# Substitutions in a nanobody designed against TrbM

Target, the conjugal transfer protein TrbM from Enterobacterales: MNNKFLTALLMSILAFSSTYAVADDSDPSVINQSVDANDPCTVFLCMAGKVRGETPSECSGPNKTFFKIVKKKKGKFKPSQTFDARKAFLGNCPSADPKEVSKILSKFGKVR

Starting nanobody, numbered sequentially along the chain: EVQLVESGGGLVQAGGSLRLSCVASGITVSLQFAAWYRQPPGNERDWVATIWNSFKMQADSVKGRFTVSRDNAKNTLYLQMNSLEPEDTATYYCWDFSRRIWGQGTLVTVSS

Structure prediction before any mutation:
């Protein structure tokens, strides 16, 4: 066992983030802007598509974000609490249409 | 300072067609991740159609009748509306997912 739990590891947490990766915007047929897979509006859009059987590759991450929202108690899955947590997450998006959110939650709100 | 300006609304008879435009003003604006919403009189703002890169999706109520498209050279989002019904009467809004901004809206009235 590495017993070096010394306070000496409390030092610098200065991380360089890349200043940016600029999307190459040459022609409408080519350029994609990266999106935050954890952004509630992106997750809303992707899950609205999933309700309709649409799963573009850009939605792989956002869809995973939605299903990672799970509530458990003593290792047991809690469907109603999971539904509520997923509803609250989508509600952080100002453009999330309540009727579309209801469709998403009806199909996927209690699914593991 | 980015603004979205919708145009092309007006009065049209049922069964008719309209094309709405949403011009993004301000430099370096890209409508890669954008949508159309509508707000019927006295109701909430409903999602209508989304374009994200090459991916397009429509609400069930307009599928097969409305088509979203984009012209990046003109920084313009379009909504082609065919087979209009009185229930399509609403103020139509452009939404930019990346910048979380709304346009000012354009009124579409469909008479029977």
């Amino acid at each position: 066992m590495n017993n070096k739990f010394l306070t000496a590891l409390l030092m610098s947490i200065l991380a360089f983030s890349s200043t940016y990766a600029v999307a190459d915007d040459s022609d409408p047929s080519v350029i994609n802007q990266s999106v935050d897979a954890n952004d509630p509006c992106t997750v809303f859009l992707c899950m609205a598509g999933k309700v309709r059987g649409e799963t573009p590759s850009e939605c792989s991450g956002p869809n995973k974000t939605f299903f990672k929202i799970v509530k458990k108690k003593k290792g047991k899955f809690k469907p109603s609490q999971t539904f509520d947590a997923r509803k609250a997450f989508l509600g952080n998006c100002p453009s999330a249409d309540p009727k579309e959110v209801s469709k998403i939650l009806s199909k996927f709100g209690k699914v593991r | 300072e980015v603004q979205l300006v919708e145009s092309g609304g007006g009065l049209v008879q049922a069964g008719g067609s309209l094309r709405l435009s949403c011009v993004a003003s301000g430099i370096t604006v890209s409508l890669q991740f954008a949508a159309w919403y509508r707000q019927p009189p006295g109701n909430e703002r409903d999602w209508v159609a989304t374009i994200w890169n090459s991916f397009k999706m429509q609400a069930d109520s307009v599928k097969g009748r409305f088509t979203v498209s984009r012209d990046n050279a003109k920084n313009t989002l379009y909504l082609q509306m065919n087979s209009l019904e009185p229930e399509d009467t609403a103020t139509y809004y452009c939404w930019d997912f990346s910048r979380r901004i709304w346009g000012q809206g354009t009124l579409v009235t469909v008479s029977s």

All structures and binding effects described here were predicted by computation, and none was measured.

## The CDR loops and flanking framework

In the first step, F33Y/F55R made the nanobody's predicted affinity fall steeply. In CDR1, Tyr33 kept the phenylalanine's contact with target Val35 and also reached Glu58. In CDR2, Phe55 had lain against target Glu54 and Pro56, whereas Arg55 formed a salt bridge with Glu54 and still touched Pro56. The pose shifted, and binder Asn53 gained a hydrogen bond to target Glu58. This step alone could not assign the loss to either substitution.

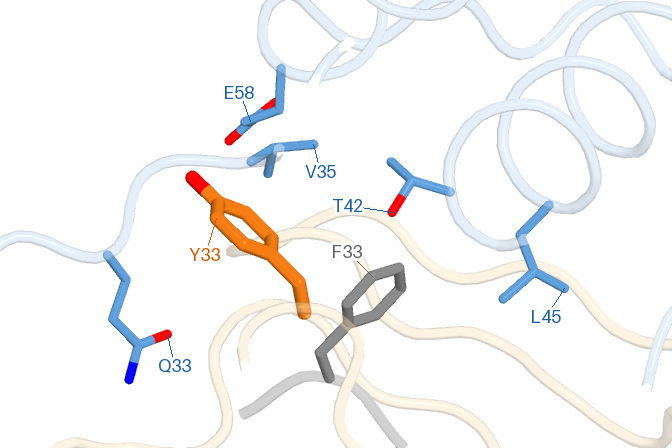
F33Y is shown with the old side chain in gray, the new one in orange and target residues, including Val35 and Glu58, in blue. Throughout, dashed lines are the polar contacts of just the one model drawn; some don't hold up in repeat predictions, and the text doesn't count them.

With T50M/W95Y, modelled binding became much worse. Met50 in CDR2 rested on target Leu45, as the threonine had. In CDR3, Trp95 had packed against target Pro94 and Ser95 and hydrogen-bonded to the serine, but Tyr95 lay against Ser34 and Val35 in a different pose. Losing the tryptophan's hold may have let the nanobody settle elsewhere, although Met50 could also have contributed.

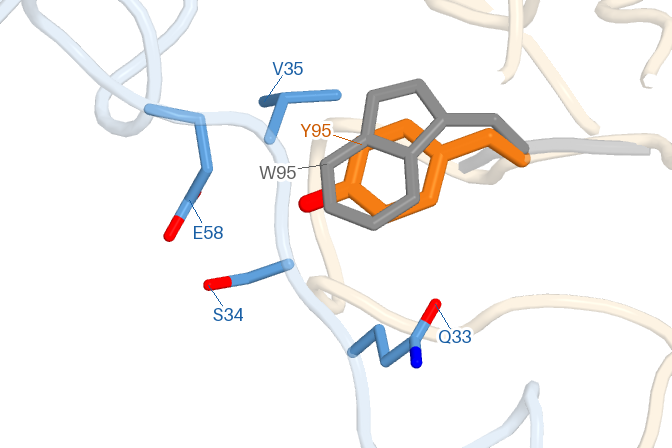
W95Y is shown near target Ser34 and Val35, with the old binder laid onto the new pose.

Against the current lead, still the starting design, F55R alone was predicted to lose by a wide margin. Arg55 again paired with target Glu54 and touched Pro56, but the pose moved. Binder Met57 traded target Arg52 for Glu54, and framework Tyr37 lost a hydrogen bond to target Ser95. A flexible, charged side chain was apparently a poor replacement for a flat ring against proline. This substitution could by itself have accounted for the first step's result.

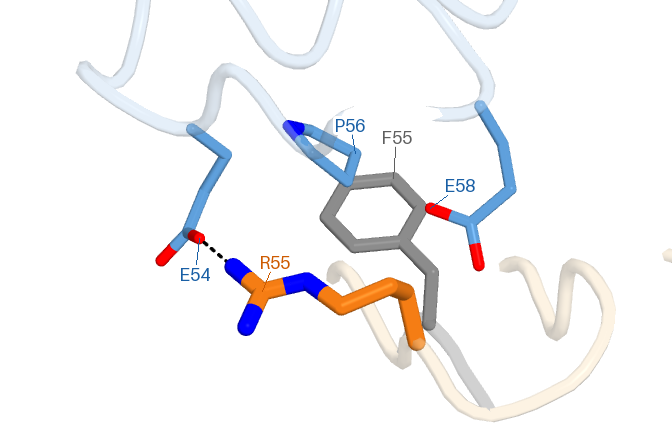
F55R is shown beside target Glu54 and Pro56, with the old binder laid onto the new pose.

When W95Y was made on its own, computed affinity dropped sharply. Tyr95 found no stable contact to replace those of the tryptophan with target Pro94 and Ser95. As the pose shifted, binder Tyr37 lost its hydrogen bond to the backbone of target Ser95, binder Asp46 its salt bridge with target Lys99, and binder Trp47 its contact with target Arg52. The broad indole, with its ring NH, seemed to hold the neighboring framework in register.

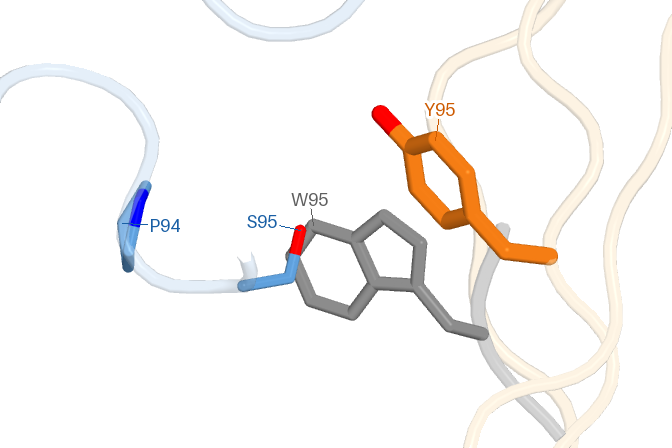
W95Y is shown beside target Pro94 and Ser95.

## The rim around target Glu58

As for N53L in CDR2, predicted binding was far weaker. Asn53 had only grazed target Ile31, Gln33 and Glu58, while Leu53 pressed against Glu58 in a shifted pose. A hydrocarbon side chain cannot hydrogen-bond to a carboxylate and may have screened it from water without compensation.

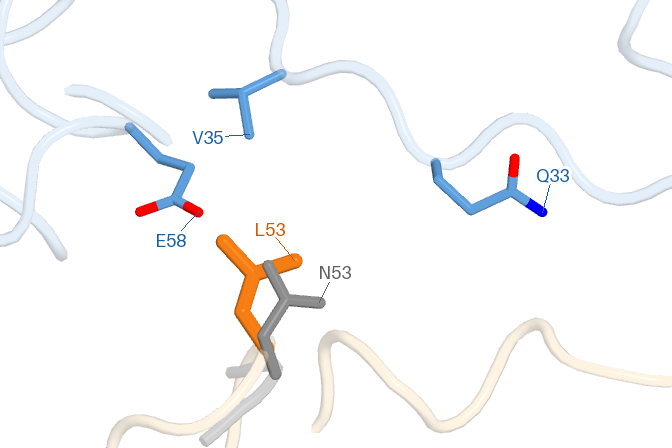
N53L is shown near target Gln33 and Glu58, with the old binder laid onto the new pose.

S30A/N53R was also expected to fall far behind the current lead. In CDR1, Ala30 gave up the serine's faint contact with target Gln33. Arg53 formed a salt bridge with target Glu58, but the pose shifted and binder Trp47 came away from target Asp97. Position 53 may have had little room for anything bulkier than asparagine, though the effect of Ala30 was not separated.

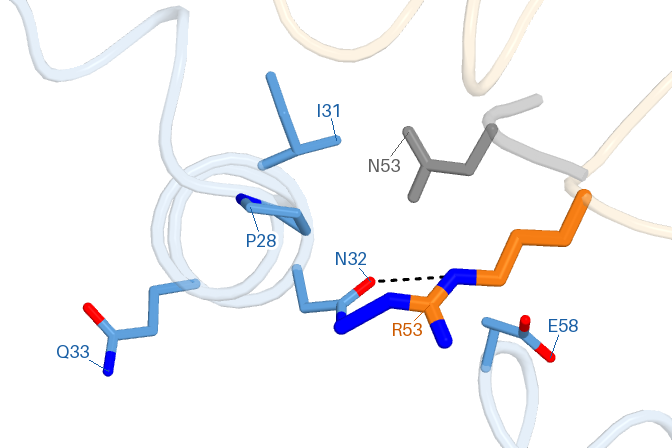
N53R is shown near target Gln33 and Glu58.

## CDR3 and CDR1, facing target Asp39 to Leu45

Where R100V was introduced into CDR3, predicted affinity fell heavily. Arg100 had formed a salt bridge with target Asp39, and the valine variant could not be placed on the target with confidence. Its contacts were therefore unknown, but a short, nonpolar side chain could not have replaced that charge pair.

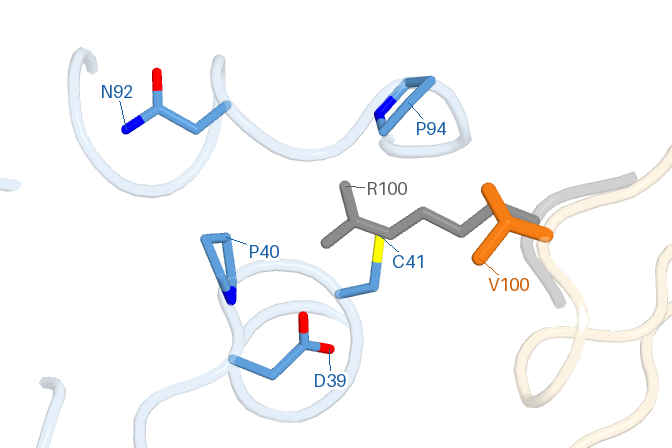
R100V is shown near target Asp39, Cys41 and Pro94, with the variant laid onto the earlier design's pose.

With T28N/F33L, both in CDR1, modelled binding improved, and the pair was carried forward in the current lead. Neither threonine nor asparagine at position 28 made a lasting contact. Phe33 had rested on target Val35, whereas Leu33 met Leu45 in a target helix, and binder Asn53 gained a hydrogen bond to target Glu58. The leucine-to-leucine packing was a plausible source of the gain, but neither substitution was tested alone.

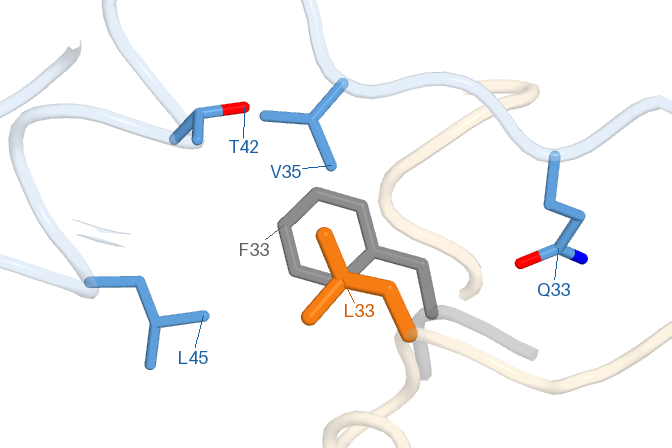
F33L is shown near target Val35 and Leu45.

Relative to this current lead, R100L was predicted to lose badly. The salt bridge with target Asp39 disappeared, Leu100 only brushed Cys41, and the pose shifted. As with valine, the likely fault was that the aspartate lost its polar partner and little packing was gained in return.

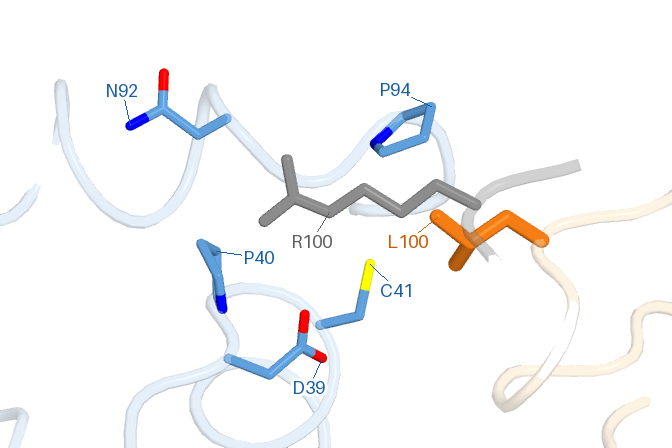
R100L is shown near target Asp39 and Cys41.

When L33N was made, computed affinity declined. Leu33 had packed against target Leu45, but the polar Asn33 held no contact. Binder Trp52 lost target Cys46 and binder Asn53 lost its hydrogen bond to target Glu58, although binder Trp95 picked up target Pro94. The result suggested that a nonpolar residue at position 33 both suited Leu45 and helped to seat CDR2.

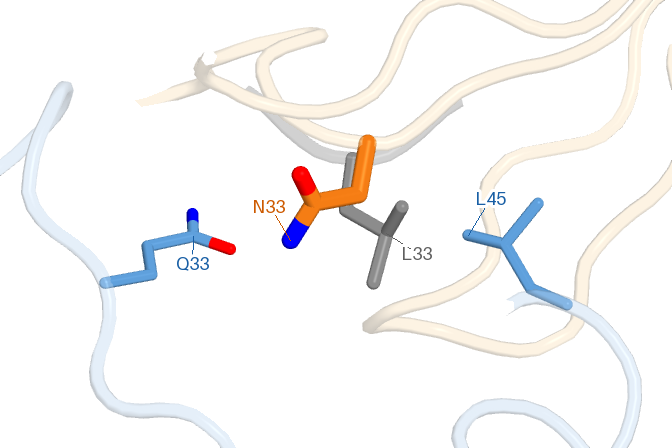
L33N is shown near target Gln33 and Leu45.

In the case of V29K, predicted binding stayed about where it was, and the substitution was not kept. Neither Val29 nor Lys29 engaged the target consistently, so the added charge in CDR1 presumably had little to act on.

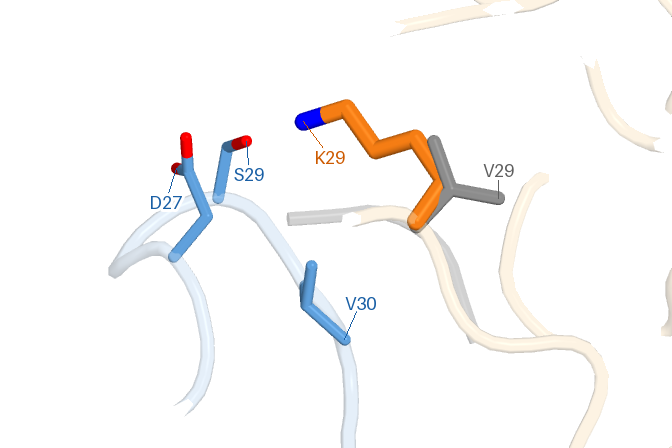
V29K is shown near target Asp27, Ser29 and Val30, with the old binder laid onto the new pose.

Against the current lead, F97L in CDR3 was expected to bind far less well. Phe97 had spanned target Cys41 and Leu45, while Leu97 reached only Leu45. The pose shifted, costing binder Tyr37 a hydrogen bond to target Ser95 and binder Trp47 its contact with target Asp97. Hydrophobicity alone seemed insufficient here, and the ring's breadth was probably needed to cover the helix surface.

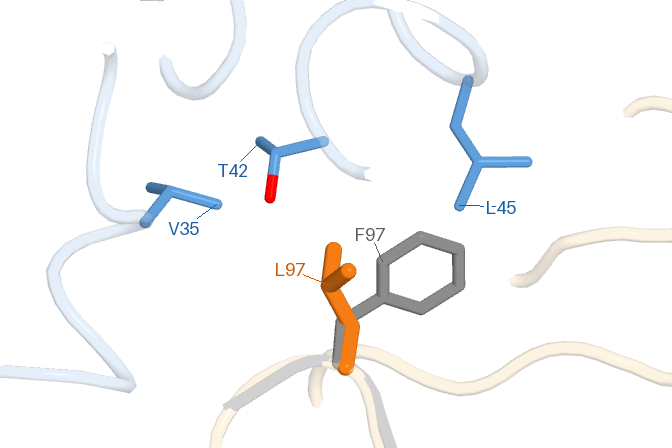
F97L is shown near target Thr42 and Leu45, with the old binder laid onto the new pose.

## The target surfaces at Pro56 and Asp39

Where F55L was made, predicted affinity decreased. Leu55 touched target Glu54 and Pro56, as Phe55 had, but binder Trp52 lost target Thr42 and binder Met57 lost target Ala48 and Arg52. The smaller side chain may have supported CDR2 less well, loosening its neighbors.

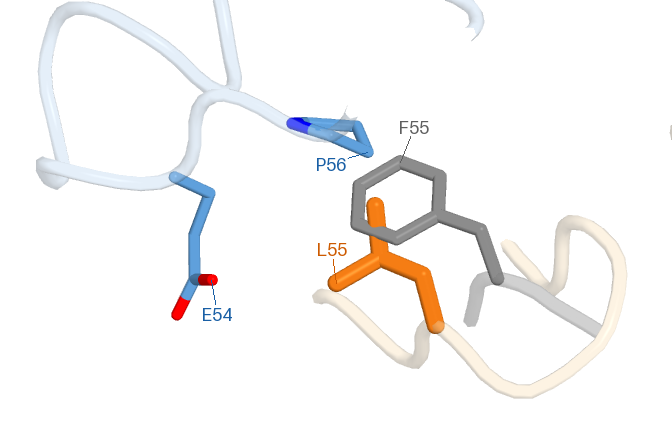
F55L is shown beside target Glu54 and Pro56.

With F55I, modelled binding was much poorer than that of the current lead. Ile55 retained target Pro56 but not Glu54, the pose shifted, and binder Met57 again lost target Ala48. Branching close to the backbone probably made isoleucine an even worse stand-in than leucine for a flat ring.

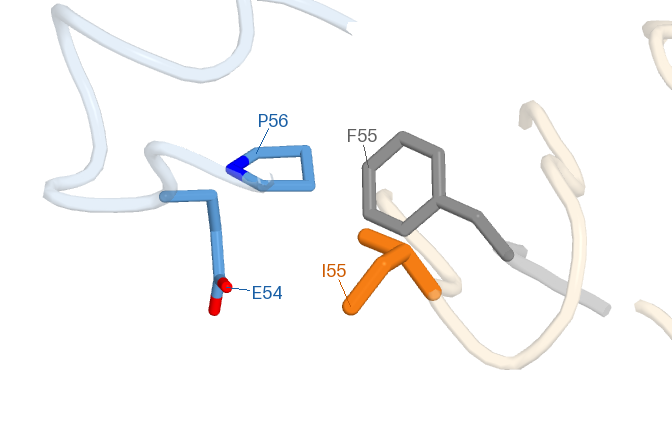
F55I is shown beside target Glu54 and Pro56.

Compared with the current lead, R100Y was predicted to bind better, and it was carried forward. The arginine's salt bridge with target Asp39 gave way to a hydrogen bond, and the Tyr100 ring packed against Asp39, Cys41 and Pro94. A positive charge was thus dispensable. Tyrosine appeared to succeed where valine and leucine had failed because it kept a polar partner for the aspartate while covering the adjacent nonpolar surface.

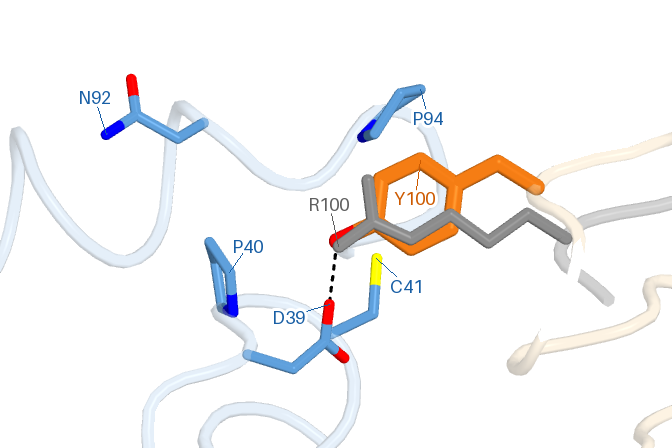
R100Y is shown near target Asp39, Cys41 and Pro94.

When S30E/Y100F was introduced, computed affinity fell steeply. Ser30 had lightly touched target Val30, and Glu30 made no persistent contact. Phe100, lacking the hydroxyl, lost the hydrogen bond and the packing on target Cys41 and Pro94, and only skimmed Asp39. The hydroxyl may have been what fixed the ring in place, but a penalty from the new charge at position 30 could not be excluded.

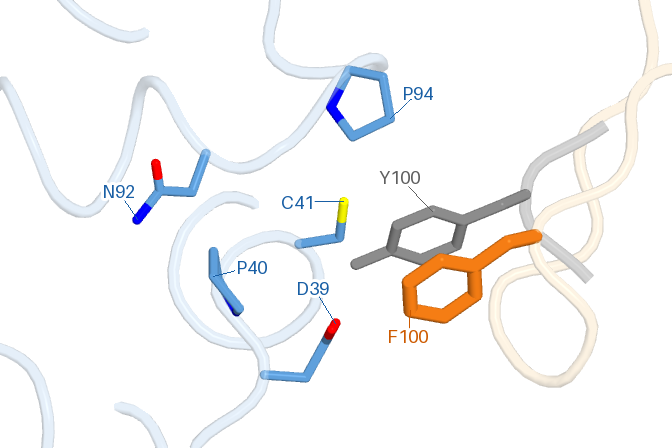
Y100F is shown near target Asp39, Cys41 and Pro94.

As for F55W, predicted binding strengthened, and the substitution was retained. Trp55 kept the phenylalanine's contacts with target Glu54 and Pro56, extended onto Leu45, Gly49 and Cys59, and hydrogen-bonded to Glu54. The larger indole seemed to fill the space between the target's loop and helices while offering a donor that phenylalanine lacked. This was consistent with the losses seen for each non-aromatic residue tried there.

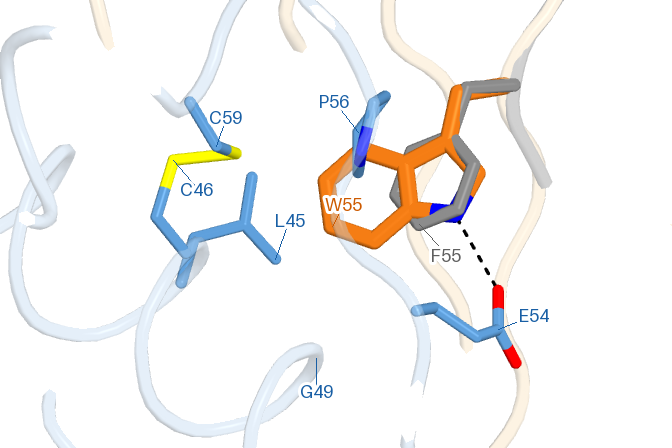
F55W is shown among target Leu45, Gly49, Glu54, Pro56 and Cys59.

## The interface as a whole

The best design carried T28N/F33L/F55W/R100Y. It had a confidently modelled interface and was predicted to bind far better than the starting nanobody.

Final sequence: EVQLVESGGGLVQAGGSLRLSCVASGINVSLQLAAWYRQPPGNERDWVATIWNSWKMQADSVKGRFTVSRDNAKNTLYLQMNSLEPEDTATYYCWDFSRYIWGQGTLVTVSS

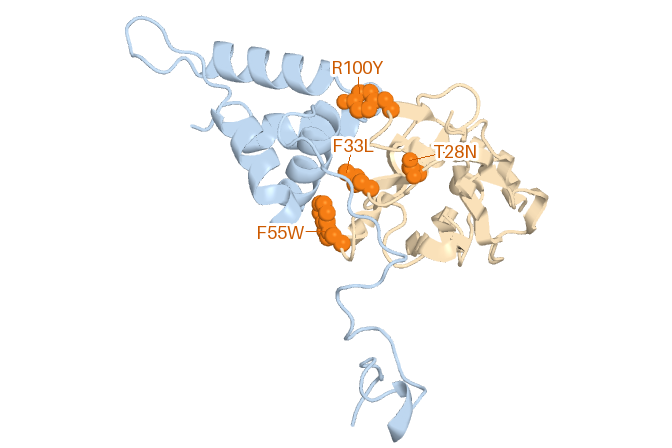
The final complex is shown with the target in pale blue, the binder in pale orange and the side chains that differ from the start as orange spheres.

The predictions favored broad aromatic side chains at the main contact points of the binder. These were Trp55 over target Leu45, Glu54 and Pro56, Trp95 at target Ser95, Phe97 across target Cys41 and Leu45, and Tyr100 at target Asp39, Cys41 and Pro94. At positions 55, 95 and 100, the preferred ring also formed a hydrogen bond.

Among the binder's supporting positions, the models favored a small polar residue at 53, facing target Glu58. They also preferred leucine to asparagine at 33, although its contact with target Leu45 was not evident in the final model. Position 29 tolerated lysine without benefit. Binder Tyr37, Asp46, Trp47, Trp52, Met57 and Asp60 also carried the interface, with the aspartates pairing with target Lys99, Arg52 and Lys103, but none of these binder residues was varied.

The predictions argued against aliphatic residues at binder positions 53, 55, 97 and 100, and against shrinking Trp95 to tyrosine. They also disfavored introducing arginine at 55, and possibly at 53, to reach a target glutamate, since those salt bridges came with a displaced pose and weaker predicted binding.